The target was a bacterial DUF370 domain-containing protein.

Target sequence: MFLHIGGDYMVFTKDIVAIIDMERSTVSQDTRNFLKTSEEEGFIVNVDENELPKSIIITQGKYSNKVYLSPISTTTLYKRFMKKE

Starting antibody Fv, with heavy (HC) and light (LC) chains each numbered sequentially: VH: DVQLQESGPSLVKPSQTLSLTCSVTGDSIAGKLWSWIRKFPGNRLEYMGFVLAGDLTSYNPSLKSRISITRDTSKNQYYLDLNSVTTEDTATYYCANTYNGYWGQGTLVTVSA VL: DIVLTQSPATLSVTPGNSVSLSCRASQSVESGLHWYQQKSHESPRLLIKYASTLESGIPSRFSGSGSGTDFTLSINSVETEDFGMYFCQQLNSLYFTFGGGTKLEIK

This is the structural model for those sequences.
Amino acid sequence: MFLHIGGDYMVFTKDIVAIIDMERSTVSQDTRNFLKTSEEEGFIVNVDENELPKSIIITQGKYSNKVYLSPISTTTLYKRFMKKE
Amino acid sequence: DVQLQESGPSLVKPSQTLSLTCSVTGDSIAGKLWSWIRKFPGNRLEYMGFVLAGDLTSYNPSLKSRISITRDTSKNQYYLDLNSVTTEDTATYYCANTYNGYWGQGTLVTVSA
Amino acid sequence: DIVLTQSPATLSVTPGNSVSLSCRASQSVESGLHWYQQKSHESPRLLIKYASTLESGIPSRFSGSGSGTDFTLSINSVETEDFGMYFCQQLNSLYFTFGGGTKLEIK
Repeated sequence: MFLHIGGDYMVFTKDIVAIIDMERSTVSQDTRNFLKTSEEEGFIVNVDENELPKSIIITQGKYSNKVYLSPISTTTLYKRFMKKE
Repeated sequence: DVQLQESGPSLVKPSQTLSLTCSVTGDSIAGKLWSWIRKFPGNRLEYMGFVLAGDLTSYNPSLKSRISITRDTSKNQYYLDLNSVTTEDTATYYCANTYNGYWGQGTLVTVSA
Repeated sequence: DIVLTQSPATLSVTPGNSVSLSCRASQSVESGLHWYQQKSHESPRLLIKYASTLESGIPSRFSGSGSGTDFTLSINSVETEDFGMYFCQQLNSLYFTFGGGTKLEIK
């Protein structure tokens, strides 16, 4: 099953390890360092470069191990993610 | 069939560095998130941090100045270094991929003069 | 920092009865909360992902509910193998914290 995370991007829900809020949390130095290292190593996918990111989606899977910056809020992502209950 | 095994010293002196190795068999560590977690006397769990693809790390803020988590994908191992230990660091240390439910057996490390 | 408060610290129950364990977050974690079981001398075992999704191989007597700040793990008809520690864990920030745990013991 896939989760739409903005633009043309879809991720397998099984591959999602964490959905991190960027709106309500103060962006810490640890978060900035994590994102900087991710970008330097080519593991960041910025879903929409024209929008400020609202969430970070960490994936781990056989074919996907990327960190996604999404303009979609964690509230909306969780609503989509949990909808198929 | 994924298995994790912690190895390292069971006794460390105060002020020294605690160094542990997690050896992983049955899967490559390259594409997954690998954690260190410890259980104190009294059964409290503490998430210490993780390492991910690209050597990305995240550390518990209470440990940030003392902790390092690294990996060697060619050996299929990842590591914990905890500097400047005190007796309060005495705990059972686990390596884990918690999202997939893979845990090592745990290794008791005692910090004592 | 997100603090998870579990209550009660200890819960005594007679096998066959049902129980509920509480986890409260200091700020909303949405549904980014997992539940673990740890029996004596064993490694933790993942029970529930994302507040309510039962992990493969976990008995259906376990269930989870809640979102935001208040979460519940329910065990319907407790069995003797269920005694041990239960922990919640949040994944809504970059370092994933655990709650303090609830000990489930025989009454």

All structures, and all verdicts on whether a change strengthened, weakened or maintained binding, were computed rather than measured.

## Round 1: HC 99, LC 91 and 94

HC Y99F, LC L91D and LC L94F gave a far poorer predicted binder than the starting design, which remained the reference. HC Y99 had hydrogen-bonded to the backbone of target I16, LC L91 had rested on target A18, and LC L94 on target T31 and F34. The variant could not be placed reliably, so the cause is an inference: phenylalanine cannot make that hydrogen bond, and aspartate brought a charge to a nonpolar contact.

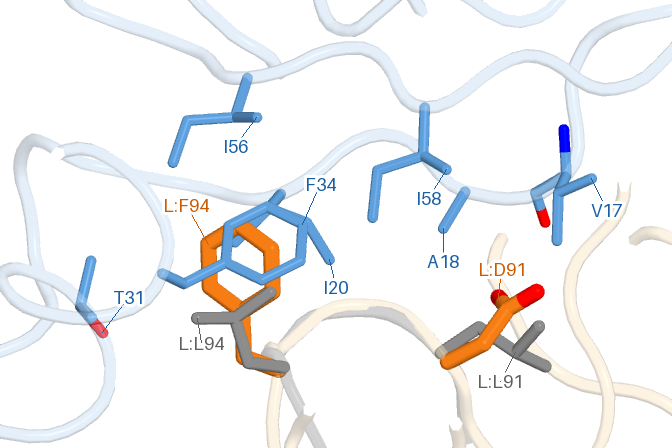
LC L94F and L91D overlaid on the earlier pose near target A18, T31 and F34, with old side chains gray, new ones orange and target residues blue. Here and below, any dashes link polar atoms that lie close in one sampled model; the discussion ignores those that don't recur across predictions.

## Round 2: HC 57 and 97

HC T57E with HC N97R was predicted to be severely damaging. HC T57 had only grazed target F34, whereas HC N97, in CDR-H3, had hydrogen-bonded to target Q60. No dependable complex emerged, but arginine may have been too long to replace that compact polar contact.

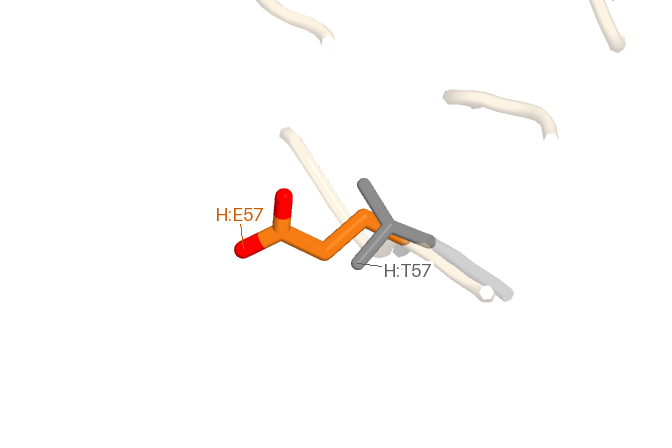
HC T57E overlaid on the earlier pose, with no target residue near enough to draw.

## Round 3: HC 56 and 99

The pair HC L56I and HC Y99H was far inferior by the score. HC L56, in CDR-H2, had lain along the target helix bearing F34, T37 and S38, and HC Y99 against target I16 and V17. Isoleucine branches closer to the backbone and might have fitted that helix less well, but with the binding mode uncertain, neither change could be blamed individually.

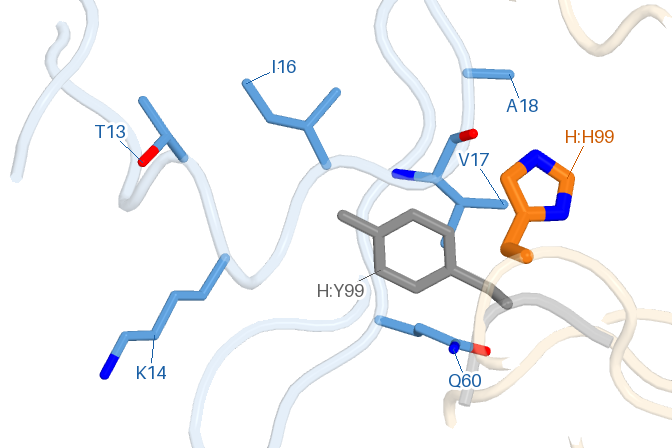
HC Y99H overlaid on the earlier pose near target K14, I16, V17 and Q60.

## Round 4: HC 52, LC 50 and 94

HC L52V, LC Y50P and LC L94K together made a much poorer predicted binder. HC L52 had been marginal, but LC Y50 had covered target Y78, F81 and M82 while hydrogen-bonding to the backbone of target I16 and V17. Proline probably could do neither job, and lysine at LC 94 brought a charge where leucine had met target F34. There was no trustworthy pose against which to check either idea.

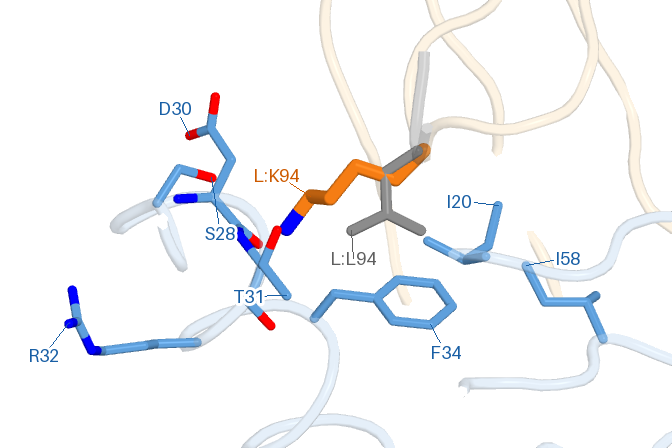
LC L94K overlaid on the earlier pose near target I20, T31, F34 and I58.

## Round 5: HC 50, LC 31

Combining HC F50L with LC S31G was predicted to be very damaging. HC F50 had leaned on target F34, and LC S31 on target Y78 and M82. Both replacements were smaller and may have weakened two patches at once, although the variant's placement was too uncertain to tell.

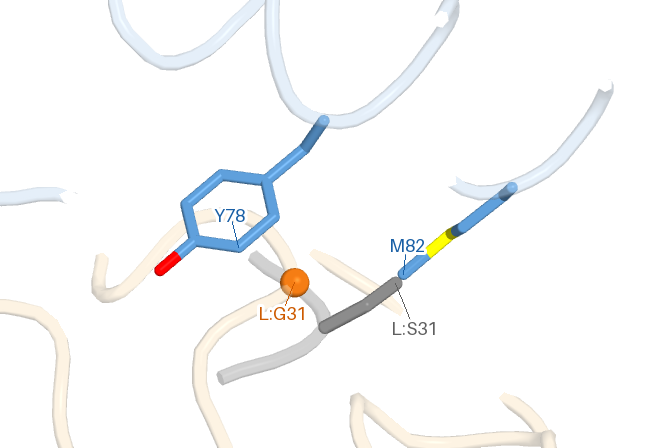
LC S31G beside target Y78 and M82.

## Round 6: HC 33, LC 91

HC L33M and LC L91Q were predicted to be tolerated, scoring about level with the reference, and were not kept. HC 33 still bonded to target Q60 through its backbone, which methionine supplies equally well. LC Q91 exchanged packing on target A18 for a hydrogen bond to the backbone of target V17, suggesting that a neutral polar group could sit here given a partner.

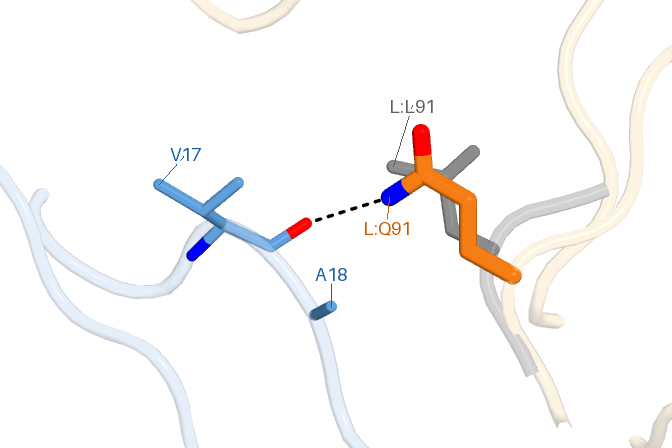
LC L91Q beside target V17 and A18.

## Round 7: HC 31 and 56, LC 53 and 93

HC G31S, HC L56F, LC T53I and LC S93M produced a better predicted binder, which became the reference. Three positions that had made little or no contact now engaged: HC S31 with target F43, LC I53 with target F81 and E85, and LC M93 with target R24. HC F56 kept target F34 but traded T37 and S38 for D30. The unchanged LC E30 also gained hydrogen bonds to target T74 and the T75 backbone. Larger side chains plausibly extended the interface, though no single change could be credited.

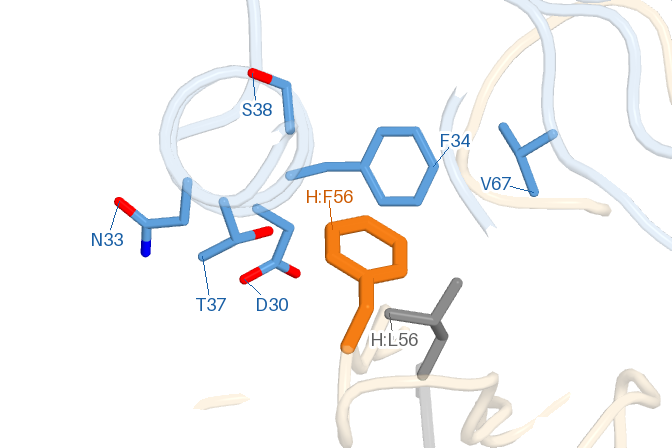
HC L56F beside target D30, F34, T37 and S38.

## Round 8: HC 56 and 99, LC 32

The reversion HC F56L, with HC Y99H and LC G32A, was far superior by the score, and this design became the reference. The restored leucine spanned target F34, T37, S38, E41 and F43. HC H99, with two ring nitrogens available, hydrogen-bonded to the backbone of both target K14 and I16, and the methyl of LC A32 settled against target Y78. HC S31 also gained a backbone-to-backbone bond with target G61, while LC N92 lost one with target D21.

HC Y99H had been part of the losing pair in round 3, so either its companion caused that loss or its value depended on the surrounding sequence.

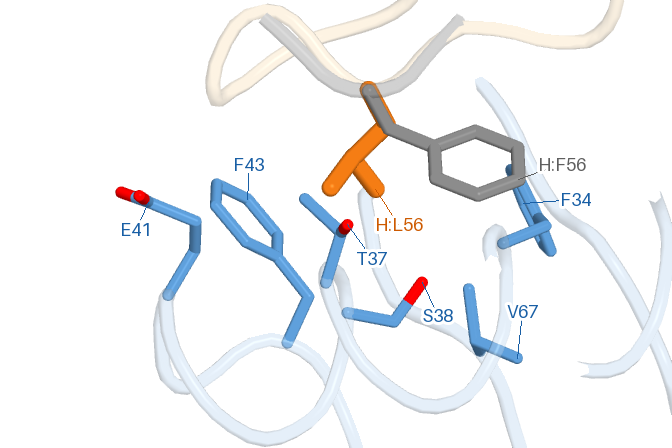
HC F56L near target F34, T37, S38, E41 and F43, with the old binder overlaid on the new pose.

## Round 9: HC 31, LC 30, 92 and 93

HC S31N, LC E30T, LC N92H and LC M93T were predicted to be highly damaging relative to the new reference. HC N31 left target G61 for N65, giving up the backbone bond. LC T30 still touched target Y78 but lacked glutamate's hydrogen bonds to target T74 and T75, presumably for want of reach, and LC T93 lost methionine's contact with target S25. LC H92 swapped a bond to target R24 for a backbone bond to D21, apparently too little compensation.

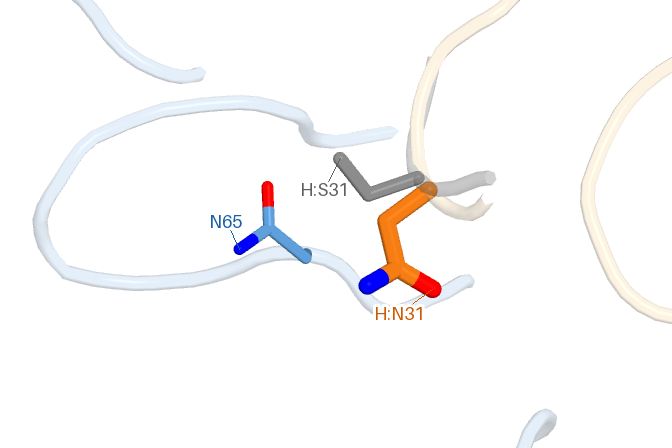
HC S31N near target N65, with the old binder overlaid on the new pose.

## Round 10: HC 31 and 52, LC 91

A far poorer predicted binder came from HC S31P, HC L52I and LC L91I. HC P31 lay against target K62 and no longer bonded to G61. Proline has no amide hydrogen and restricts the backbone, either of which could explain the missing bond. HC I52 gained contact with target F34 and LC 91 stayed peripheral, making HC 31 the likeliest culprit.

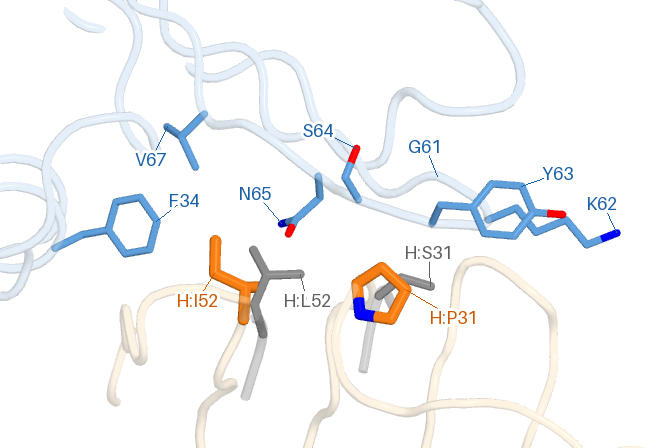
HC S31P and L52I near target F34, G61, K62 and N65.

## Round 11: HC 30 and 31, LC 29 and 92

With HC A30K, HC S31N, LC V29I and LC N92H, the design was greatly inferior by the score. Neither HC K30 nor LC I29 made lasting contact, and LC H92 held target R24 while adding D21. HC N31 again abandoned target G61 for N65, and HC S58 lost its bond to target D30. Because LC E30 was unchanged this time, suspicion of HC S31N grew.

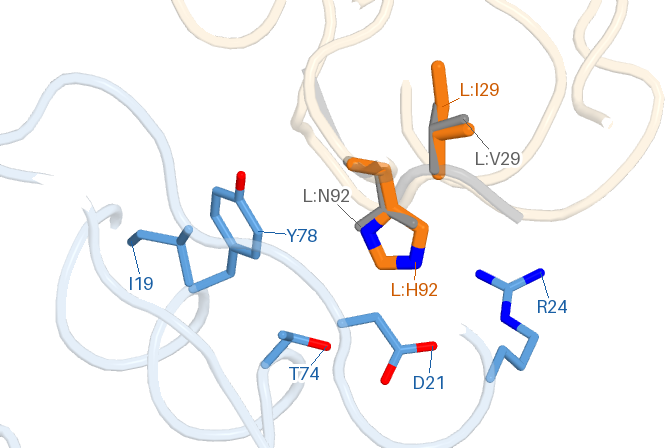
LC N92H and V29I near target D21, R24, T74 and Y78.

## Round 12: HC 32 and 99, LC 30 and 32

HC K32G, HC H99F, LC E30S and LC A32S were predicted to be strongly damaging. HC F99 sat against target I16 and V17 without histidine's hydrogen bonds, and LC S30 bonded to target T74 but not T75. HC G32 made its own backbone bond to target Q60, but HC L33 lost its bond to that residue and HC S31 released target G61, suggesting a rearranged CDR-H1. New bonds from LC S32 to target Y78 and the I19 backbone did not rescue the design.

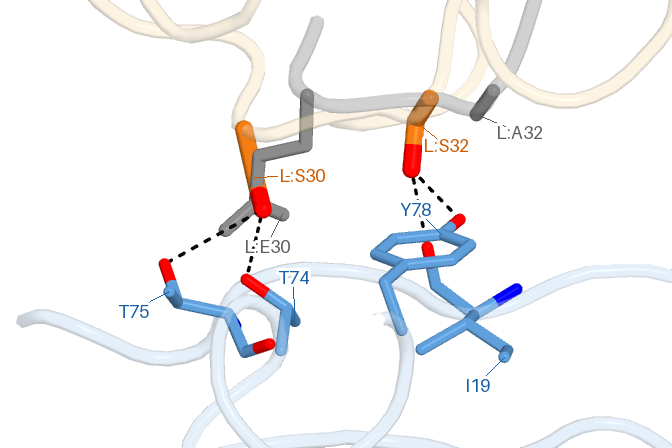
LC E30S and A32S beside target I19, T74, T75 and Y78.

## Round 13: HC 32, 52 and 56, LC 30

HC K32Y, HC L52S, HC L56G and LC E30K yielded a much poorer predicted binder. Some new contacts looked attractive: HC Y32 nestled among target F34, F43, I58, Q60 and V67, and LC K30 formed a salt bridge with target D21. However, HC G56 surrendered nearly all of leucine's helix contact, LC K30 lost target T75, and HC S31 again lost target G61. Those losses probably outweighed the gains.

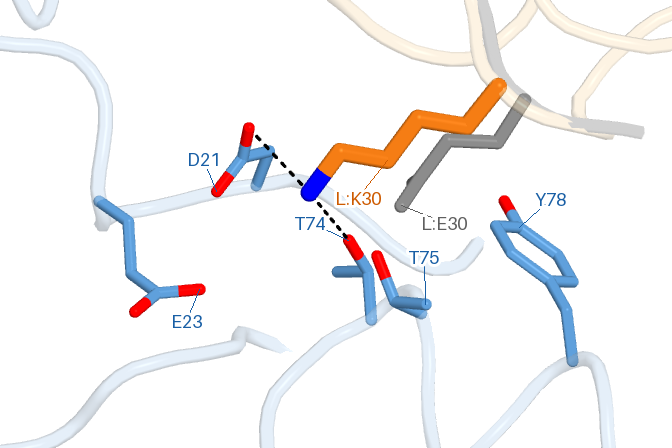
LC E30K beside target D21, T74, T75 and Y78.

## Round 14: HC 31, LC 94

HC S31N with LC L94D was far inferior by the score. HC N31 once more moved from target G61 to N65. LC L94 had rested on target I20 and F34, whereas aspartate only brushed the target, and the pose shifted, parting HC F50 from target F34. A carboxylate likely suited this hydrophobic patch poorly, though its effect could not be separated from that of HC S31N.

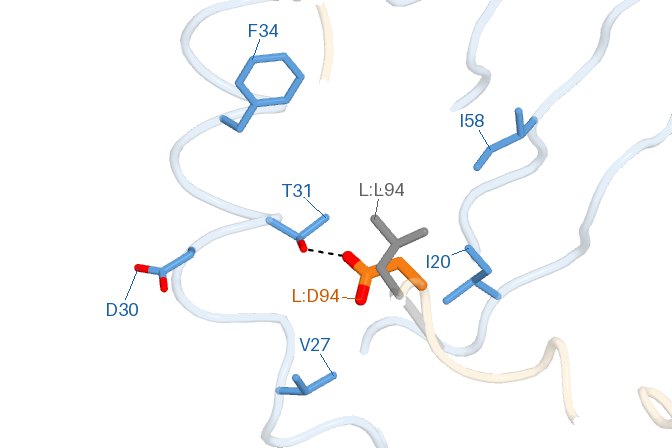
LC L94D near target I20, V27, F34 and I58.

## Round 15: HC 56, LC 91

HC L56Q and LC L91V were predicted to be advantageous, and both entered the reference. HC Q56 gave up target E41 and F43 but still lay along F34, T37 and S38, now with a hydrogen bond to S38. Glutamine's methylenes and amide tip seemed well matched to this partly polar helix face. LC V91 made only glancing contact, like the leucine before it. Nearby, HC L52 closed onto target F34 and LC L94 onto target I58, so some of the benefit may have been indirect.

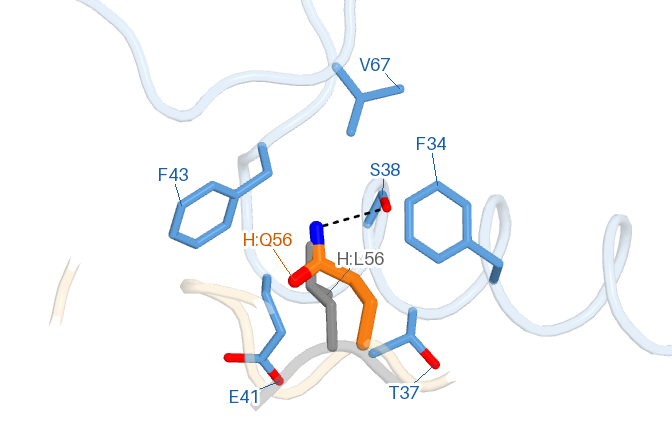
HC L56Q beside target F34, T37 and S38.

## Round 16: HC 54 and 57

HC G54Q with HC T57A gave a poorer predicted binder, and neither was kept. Both CDR-H2 positions had little contact before or after, so their own contacts did not explain the result. HC Q56 lost target T37 and HC D55 came near the like-charged target E41, hinting at an altered loop shape.

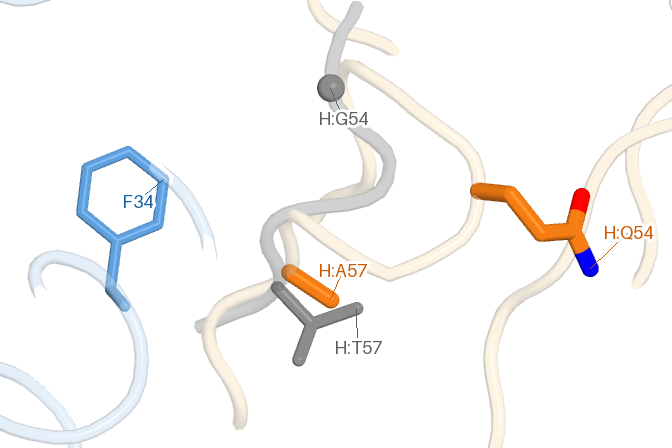
HC G54Q and T57A near target F34, with the old binder overlaid on the new pose.

## What the predictions favored

The best design came from round 15 and was a far better predicted binder than the start, with a confidently modelled interface. It carried HC G31S, L56Q and Y99H, and LC G32A, T53I, L91V and S93M.

Final sequence: VH: DVQLQESGPSLVKPSQTLSLTCSVTGDSIASKLWSWIRKFPGNRLEYMGFVLAGDQTSYNPSLKSRISITRDTSKNQYYLDLNSVTTEDTATYYCANTHNGYWGQGTLVTVSA VL: DIVLTQSPATLSVTPGNSVSLSCRASQSVESALHWYQQKSHESPRLLIKYASILESGIPSRFSGSGSGTDFTLSINSVETEDFGMYFCQQVNMLYFTFGGGTKLEIK

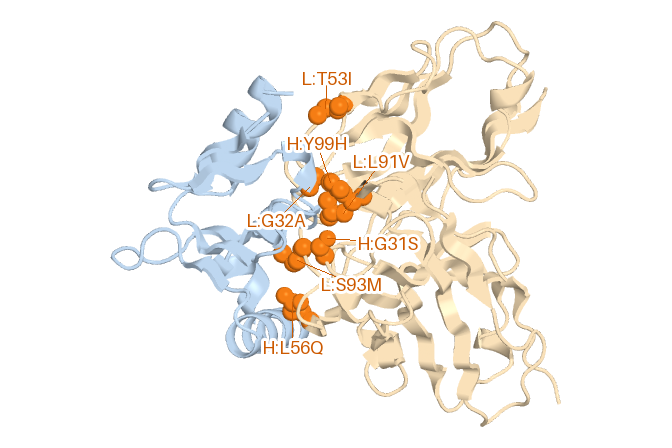
The whole final complex, with the target pale blue, the binder pale orange and side chains that differ from the start as orange spheres.

The predictions favored covering two hydrophobic patches. Around target F34, that meant aromatic HC F50, leucines at HC 52 and LC 94, and a side chain at HC 56 able to lie along the helix, with glutamine also bonding to target S38. Around target Y78, F81 and M82, it meant aromatic LC Y50, small LC S31 and A32, and nonpolar LC I53.

They also favored specific polar contacts: serine at HC 31 with its backbone paired to target G61, the HC L33 backbone and the amides of HC N97 and N100 on target Q60, HC H99 on the backbone of target K14 and I16, and the long carboxylate of LC E30 reaching target T74 and T75.

Disfavored designs put a charge at LC 91 or 94, asparagine or proline at HC 31, glycine at HC 56 or phenylalanine at HC 99, or replaced LC E30 or Y50. Each of these came with other changes, so the individual warnings are inferences. The most consistent was that, once the bond between HC S31 and target G61 had formed, every design that lost it was a far poorer predicted binder, whatever it gained elsewhere.